Editing a minibinder against a Planctomycetota carboxymuconolactone decarboxylase family protein

The target is a carboxymuconolactone decarboxylase family protein from Planctomycetota.

Target sequence: MDMKTENQVDLEQELPRVFELLHEVHEEIAKTGIDSRLCHMVMLRASQINGCAFCIAYHLKDARQEGESQEKLDLLSAWQHVDLFTEGEKAALEYTEALTRLDRTDEHSRIRGVLLMHFNAKEVAGLTSIIGMINIWNRLQISTY

Starting binder: MTEEERRRRLFRRGMEIAMEVFRELVEEVRASTDDPEEVERAVLSGKPFMRMHAYHYVGVRLAREQ

Predicted complex (target, then binder):
Amino acid sequence: MDMKTENQVDLEQELPRVFELLHEVHEEIAKTGIDSRLCHMVMLRASQINGCAFCIAYHLKDARQEGESQEKLDLLSAWQHVDLFTEGEKAALEYTEALTRLDRTDEHSRIRGVLLMHFNAKEVAGLTSIIGMINIWNRLQISTY
Amino acid sequence: MTEEERRRRLFRRGMEIAMEVFRELVEEVRASTDDPEEVERAVLSGKPFMRMHAYHYVGVRLAREQ
């Protein structure tokens, strides 16, 4: 007998109100006005770092549907070493990595300073929030592995 | 059009897009395994993530379609 699903928990079925609220929170974060293509890159990069296979595949397809360059998506994990990303995109990607790995907390002030050269305070708050949110979604998805 | 009506229209559109991508990904899982329970797990675990994309679509569009 294949018991692959024996220990699975359907999180949304068990906690439907929690998932409703998470979706509503996500919509509110998205309404902060952060550029959609940048959000896709941020969510994809966090998903790569966390190893969320379904999330990675989904974000790749979603970004392609919105017209993002296949070359940029293919080289996203090497963003600091290629000349394909604007300085604002690089700042957002560095921030994404820092907030996802949480192993460079003494650099956060410097990274925010670079972000503020490219984004206003509301946009930085939105970026911070979307990074936190995708890390939640990644963990919820990975919990089923 | 009221803001509520616009949100509902955007949500329908966002769901259509999100479901198309989701269906393609599930078919890729189905093609990669002979285990129907693995396909079922992918569907159950992926639905909340798929729905999240529809809400994301709505939020982005409401911010820009003022």

Every structure and binding outcome here is computed rather than measured.

Round 1 edits the binder with Arg7Ile, Met19Phe, Pro48Ala and Ala63Ser, and predicted affinity stands far below that of the starting design. Arg7, in helix 1, loses its salt bridge to target Glu27. In helix 2, Pro48 sits against target Glu12 and Phe19, with a backbone hydrogen bond to His23, whereas alanine only grazes Glu12. Either loss could matter. The starting design remains the current lead.

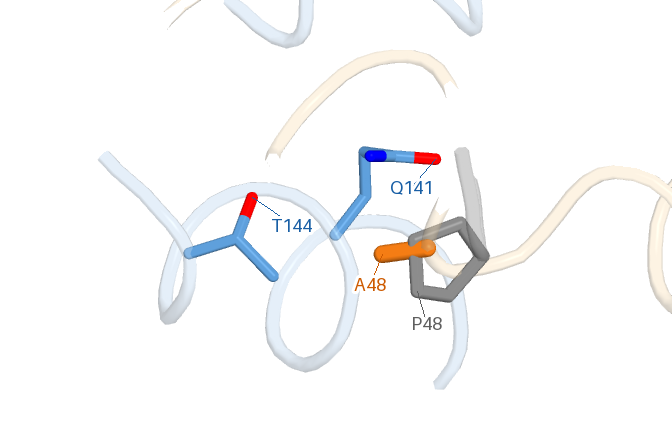
Pro48Ala near target Gln141 and Thr144, with the old side chain gray, the new one orange and target residues blue. The close-ups each come from a single predicted structure, whose polar contacts are dashed; some don't hold up in repeat predictions, and the text doesn't count them.

Round 2 tries Glu20Ile, Phe22Met, Leu25Gln and Leu62Ile, and modelled binding weakens sharply, with no reliable pose. Leu25, in helix 1, normally covers target Phe54, Ala57, Tyr58 and Lys61, and the binder's Phe22 also meets that Phe54. A polar glutamine probably suits this greasy patch poorly.

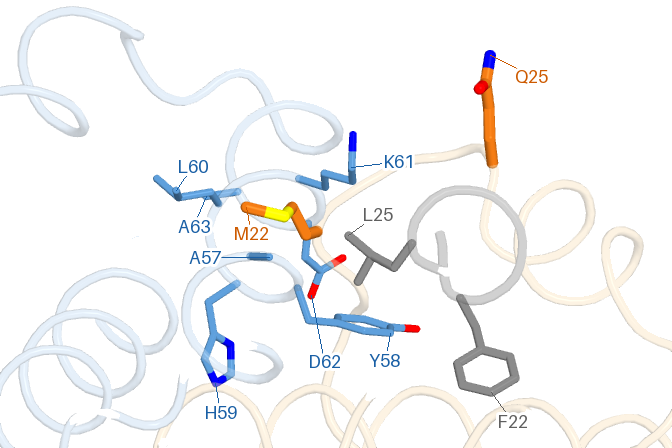
Leu25Gln and Phe22Met near target Ala57, Tyr58 and Lys61.

Round 3 is Glu20Trp and Glu24Gln: predicted binding deteriorates versus the current lead. The tryptophan rests on target Gln65, but Gln24 only touches target Lys61 where glutamate forms a salt bridge. The added surface may not repay the lost charge pair.

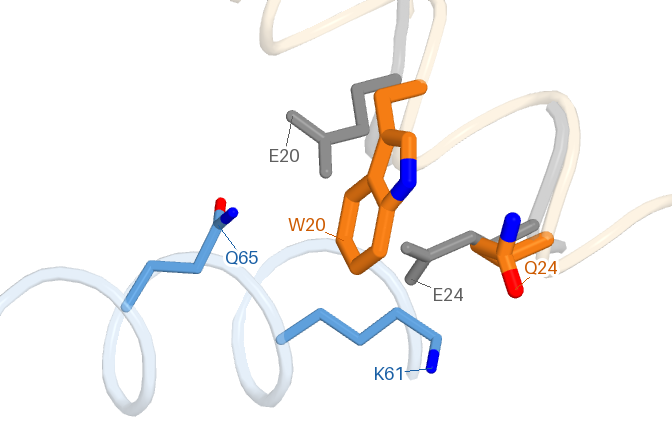
Glu24Gln and Glu20Trp with target Lys61 and Gln65.

In round 4, affinity after Leu25Ile and Met52Glu is predicted to stand far below the current lead's, and the binder finds no convincing placement. Met52, in helix 2, lies against target His26 and Trp137. Burying a carboxylate there is the likelier problem, since the other edit keeps a hydrophobe of the same size.

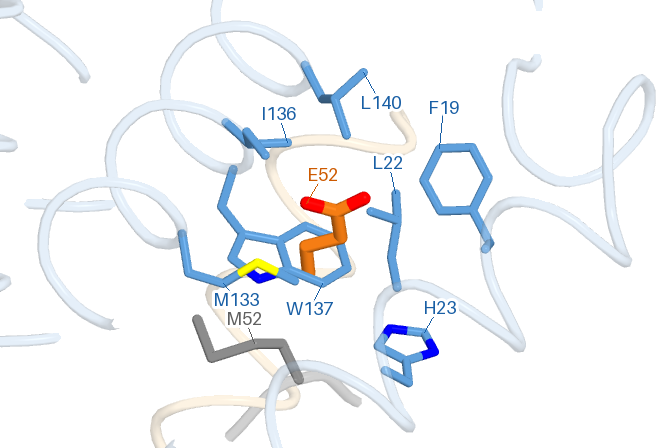
Met52Glu near target Phe19, His23 and Trp137.

With round 5's Ile17Phe, Glu24Asp, Glu28Arg and Gly46Tyr, computed binding weakens greatly. Phe17 reaches target Tyr58, Lys61, Asp62 and Gln65, and Asp24 keeps the bridge to Lys61, but Arg28 loses its own. The pose shifts, pulling binder Phe22 off target Phe54 and binder Leu25 off target Tyr58. The new bulk may gain contacts at the expense of existing ones.

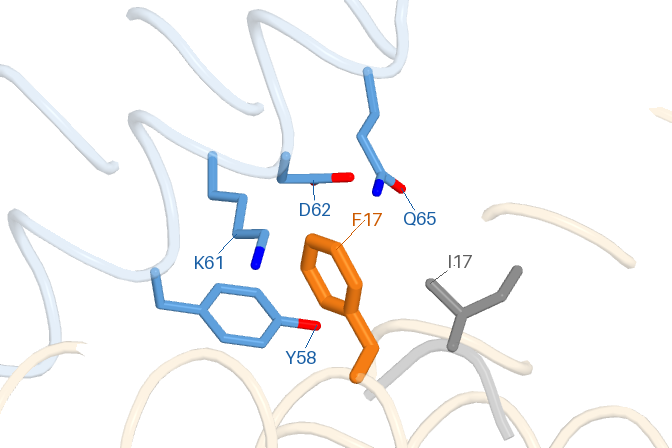
Ile17Phe with target Tyr58, Lys61, Asp62 and Gln65.

Round 6 is Tyr55Val and Val58Ala: modelled binding falls short of the current lead. Both shrink helix 2 side chains that lie on target Glu27. Val55 keeps that contact but misses target His23, and Ala58 has no steady partner, suggesting this stretch needs side chains with some reach.

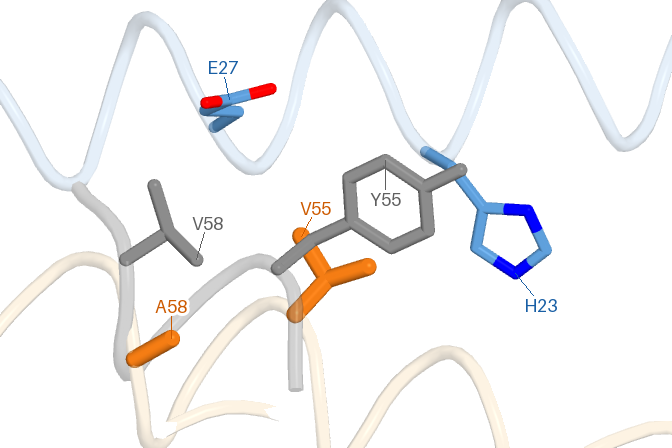
Tyr55Val and Val58Ala with target His23 and Glu27.

In round 7, expected affinity after Ala18Leu, Met52Ser, His56Trp and Ala63Asp stands far below the current lead's, without a dependable pose. His56, in helix 2, fits among target His26, Ala30, Cys39 and Met43, where tryptophan may be too large. Leucine could likewise crowd target Tyr58, which hydrogen-bonds to the backbone of binder Ala18.

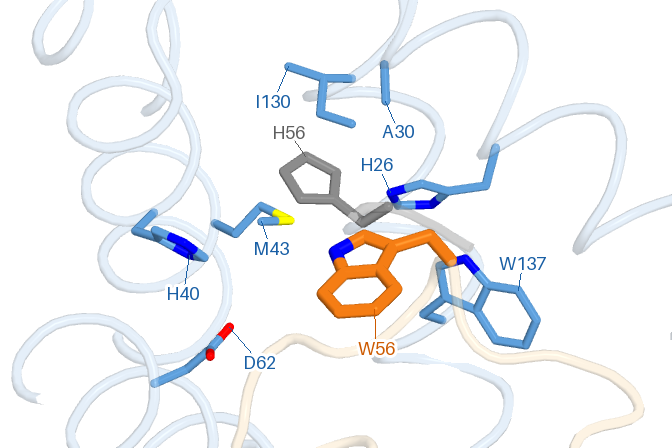
His56Trp near target His26, Ala30 and Met43.

With Glu20Asp, Tyr55Trp, Ala63Leu and Arg64Ala in round 8, predicted binding drops steeply and the pose is uncertain. Binder Tyr55 lies on target His23 and Glu27, and binder Ala63 on target Lys31. Enlarging either might prevent helix 2 from seating closely.

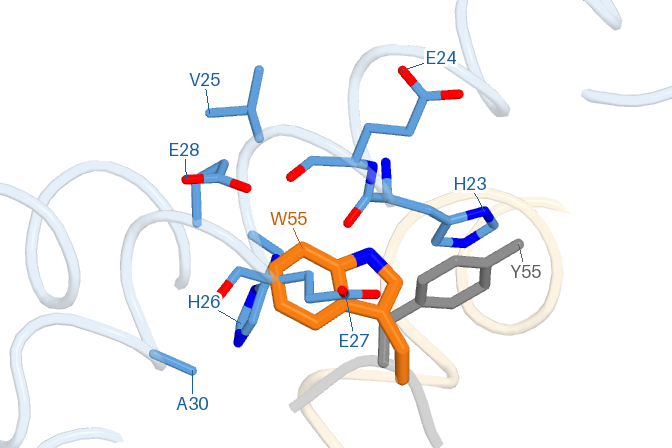
Tyr55Trp near target His23, Glu24 and Glu27.

Round 9 is Val21Ile, Leu25Ile, Ser45Gln and His56Phe: predicted binding improves over the current lead. Ile21 extends valine's contacts with target Tyr58 and Lys61 to Asp62 and Gln65. Ile25 keeps leucine's partners, and Gln45 stays on target Thr144. Phe56 gives up a hydrogen bond to target His26 and nestles among Ala30, Ser36, Cys39 and Ile130, a largely nonpolar site that plausibly suits it. No edit can take sole credit, and all four carry forward in the new lead.

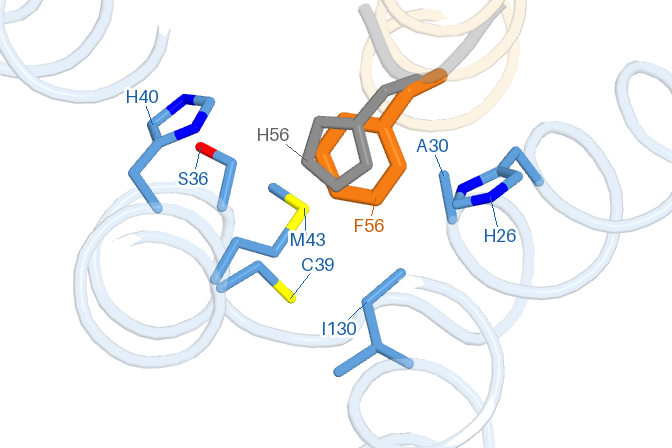
His56Phe with target His26, Ala30, Ser36, Cys39 and Ile130.

In round 10, modelled affinity after Glu20Ala, Met50Arg, Arg51Gln and Ala63Asp stands far below the current lead's, with no trustworthy pose. Arg51, in helix 2, pairs with target Glu12 and leans on His23, and neutral glutamine cannot replace that salt bridge. Charges introduced at binder positions 50 and 63 may also hurt.

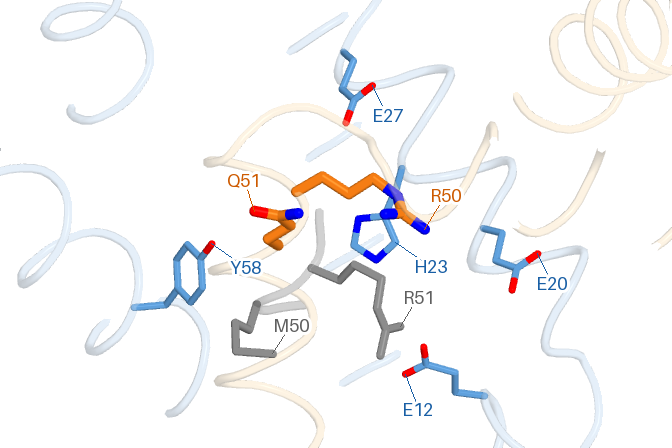
Arg51Gln and Met50Arg near target Glu12, His23 and Tyr58.

With Glu20His, Ile21Tyr, Ala42Gly and Gln45Lys in round 11, computed binding weakens drastically and no clear pose emerges. Tyrosine may overfill the space Ile21 occupies beside target Tyr58 and Lys61, while glycine could loosen helix 2.

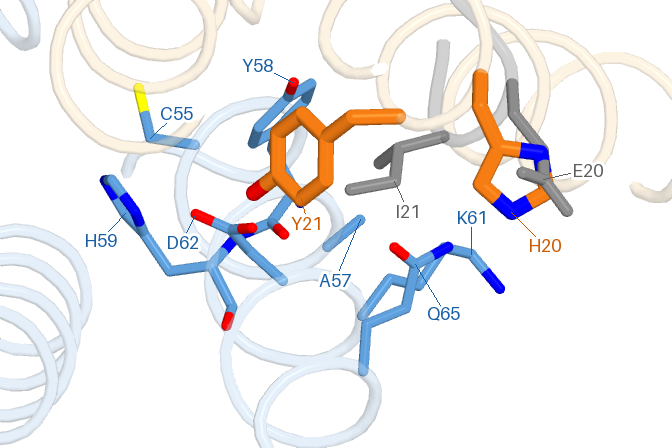
Ile21Tyr and Glu20His near target Tyr58, Lys61 and Gln65.

Round 12 is Glu37Asn and Met52Ser: predicted binding holds about steady versus the current lead. Asn37, in helix 2, gains a hydrogen bond to target Glu6. Ser52 still meets target His26 and Trp137 and hydrogen-bonds to His23, while binder Pro48 loses its backbone bond to that histidine. A small neutral residue thus seems tolerable at 52, so the serine alone probably does not explain round 7. Neither edit is kept.

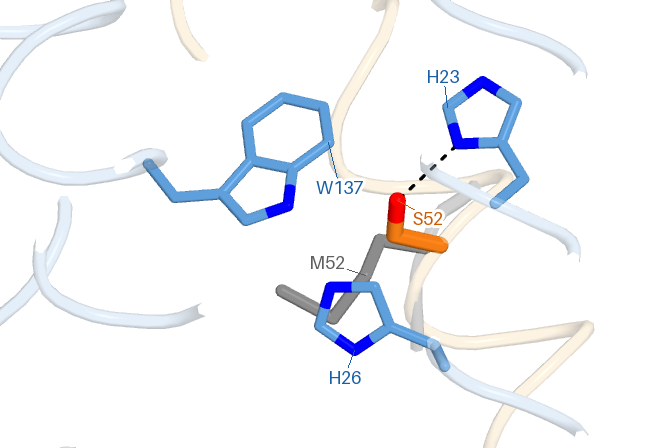
Met52Ser with target His23, His26 and Trp137.

In round 13, expected affinity after Arg7Tyr, Ala18Asp, Asp35Lys and Val43His stands far below the current lead's, and the binder has no settled position. The original residues, spread over both helices and the loop, make little or no target contact, so the contacts do not explain this result.

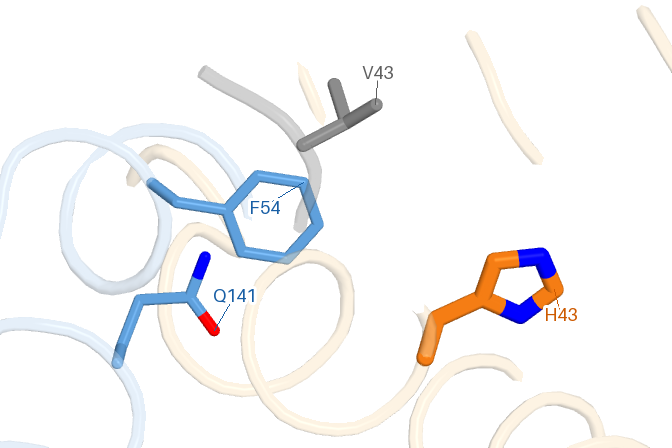
Val43His near target Phe54 and Gln141.

With Ile21Asn, Glu37Lys, Gln45Gly and Tyr55Gly in round 14, modelled binding weakens severely, leaving no credible pose. Asparagine puts a polar group where Ile21 covers target Tyr58. The glycines remove side chains that rest on target Thr144 and on His23, Glu24 and Glu27, and may also destabilize helix 2.

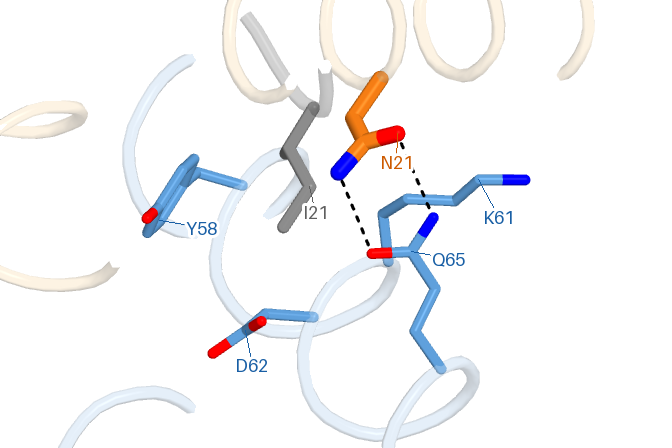
Ile21Asn near target Tyr58, Lys61, Asp62 and Gln65.

Round 15 is Ile21Val and Glu28Asp: predicted binding stays roughly level with the current lead, which is retained. Valine keeps target Tyr58 and Lys61 but lets go of Asp62 and Gln65, and binder Ala18 regains its backbone bond to Tyr58. Asp28 preserves the bridge to Lys61. Charge apparently matters more than length at 28, and Ile21 is probably not the main source of round 9's gain.

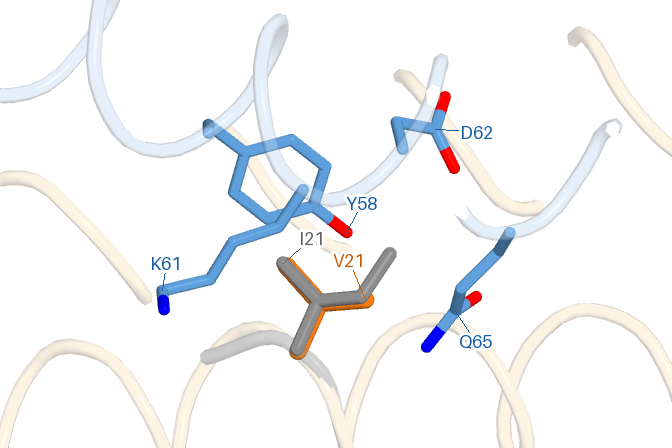
Ile21Val with target Tyr58, Lys61, Asp62 and Gln65.

In round 16, predicted affinity after Phe49Met and Val58Ile stands above the current lead's. Met49, in helix 2, keeps target Phe54 and Tyr58, gives up Cys55, His59, Ile134 and Trp137, and picks up Gln141. Ile58 stays on target Glu27. Elsewhere, binder Lys47 gains a salt bridge to target Asp10, and binder His53 and Tyr55 gain hydrogen bonds to target Tyr58 and Glu20, respectively. Flexible methionine may let the helix settle better, though the edits are not tested separately. Both are kept.

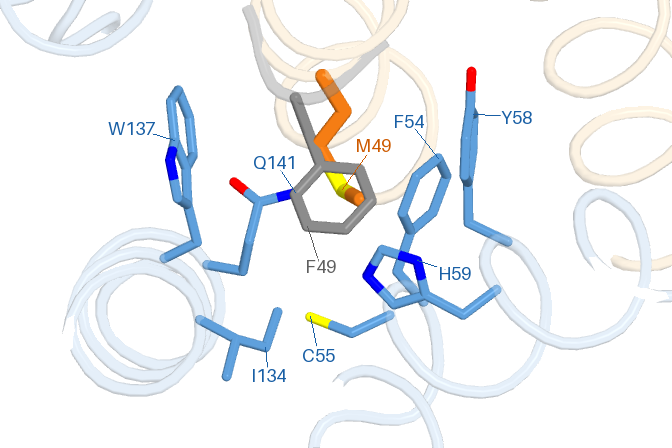
Phe49Met with target Phe54, Tyr58, Trp137 and Gln141.

That design is the best overall, predicted to bind far better than the start through a confidently modelled interface. It carries Val21Ile, Leu25Ile, Ser45Gln, Phe49Met, His56Phe and Val58Ile.

Final binder: MTEEERRRRLFRRGMEIAMEIFREIVEEVRASTDDPEEVERAVLQGKPMMRMHAYFYIGVRLAREQ

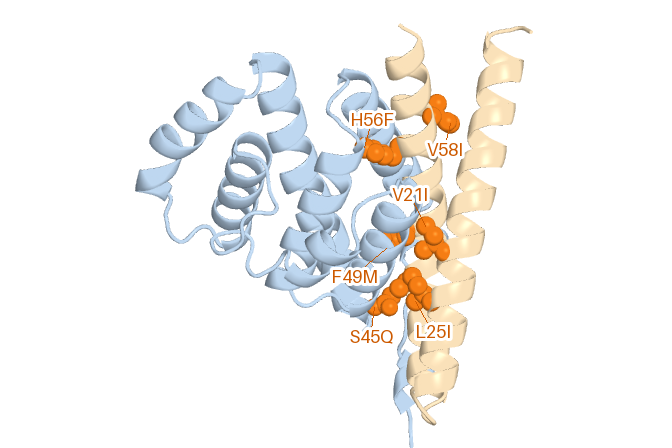
The whole final complex, with the target pale blue, the binder pale orange and side chains that differ from the start as orange spheres.

For this target, the predictions favor medium-sized hydrophobes at binder positions 21, 25 and 49, around target Phe54 and Tyr58, and phenylalanine at 56 against target Ala30 and Cys39. Along helix 2 they favor keeping Pro48, a neutral residue at 52 beside target Trp137, Tyr55 and Ile58 over target Glu27, and Gln45 hydrogen-bonded to target Gln141 and Thr144. Charges should be complementary, with acids at binder 24 and 28 for target Lys61, and binder Arg7, Lys47 and Arg51 for target Glu27, Asp10 and Glu12, respectively.

The predictions disfavor designs with polar residues at binder 21 or 25, a charge at 52, tyrosine at 21, tryptophan at 55 or 56, or new glycines in helix 2. Since every round combines edits, these are patterns across designs, and the share of any single residue remains uncertain.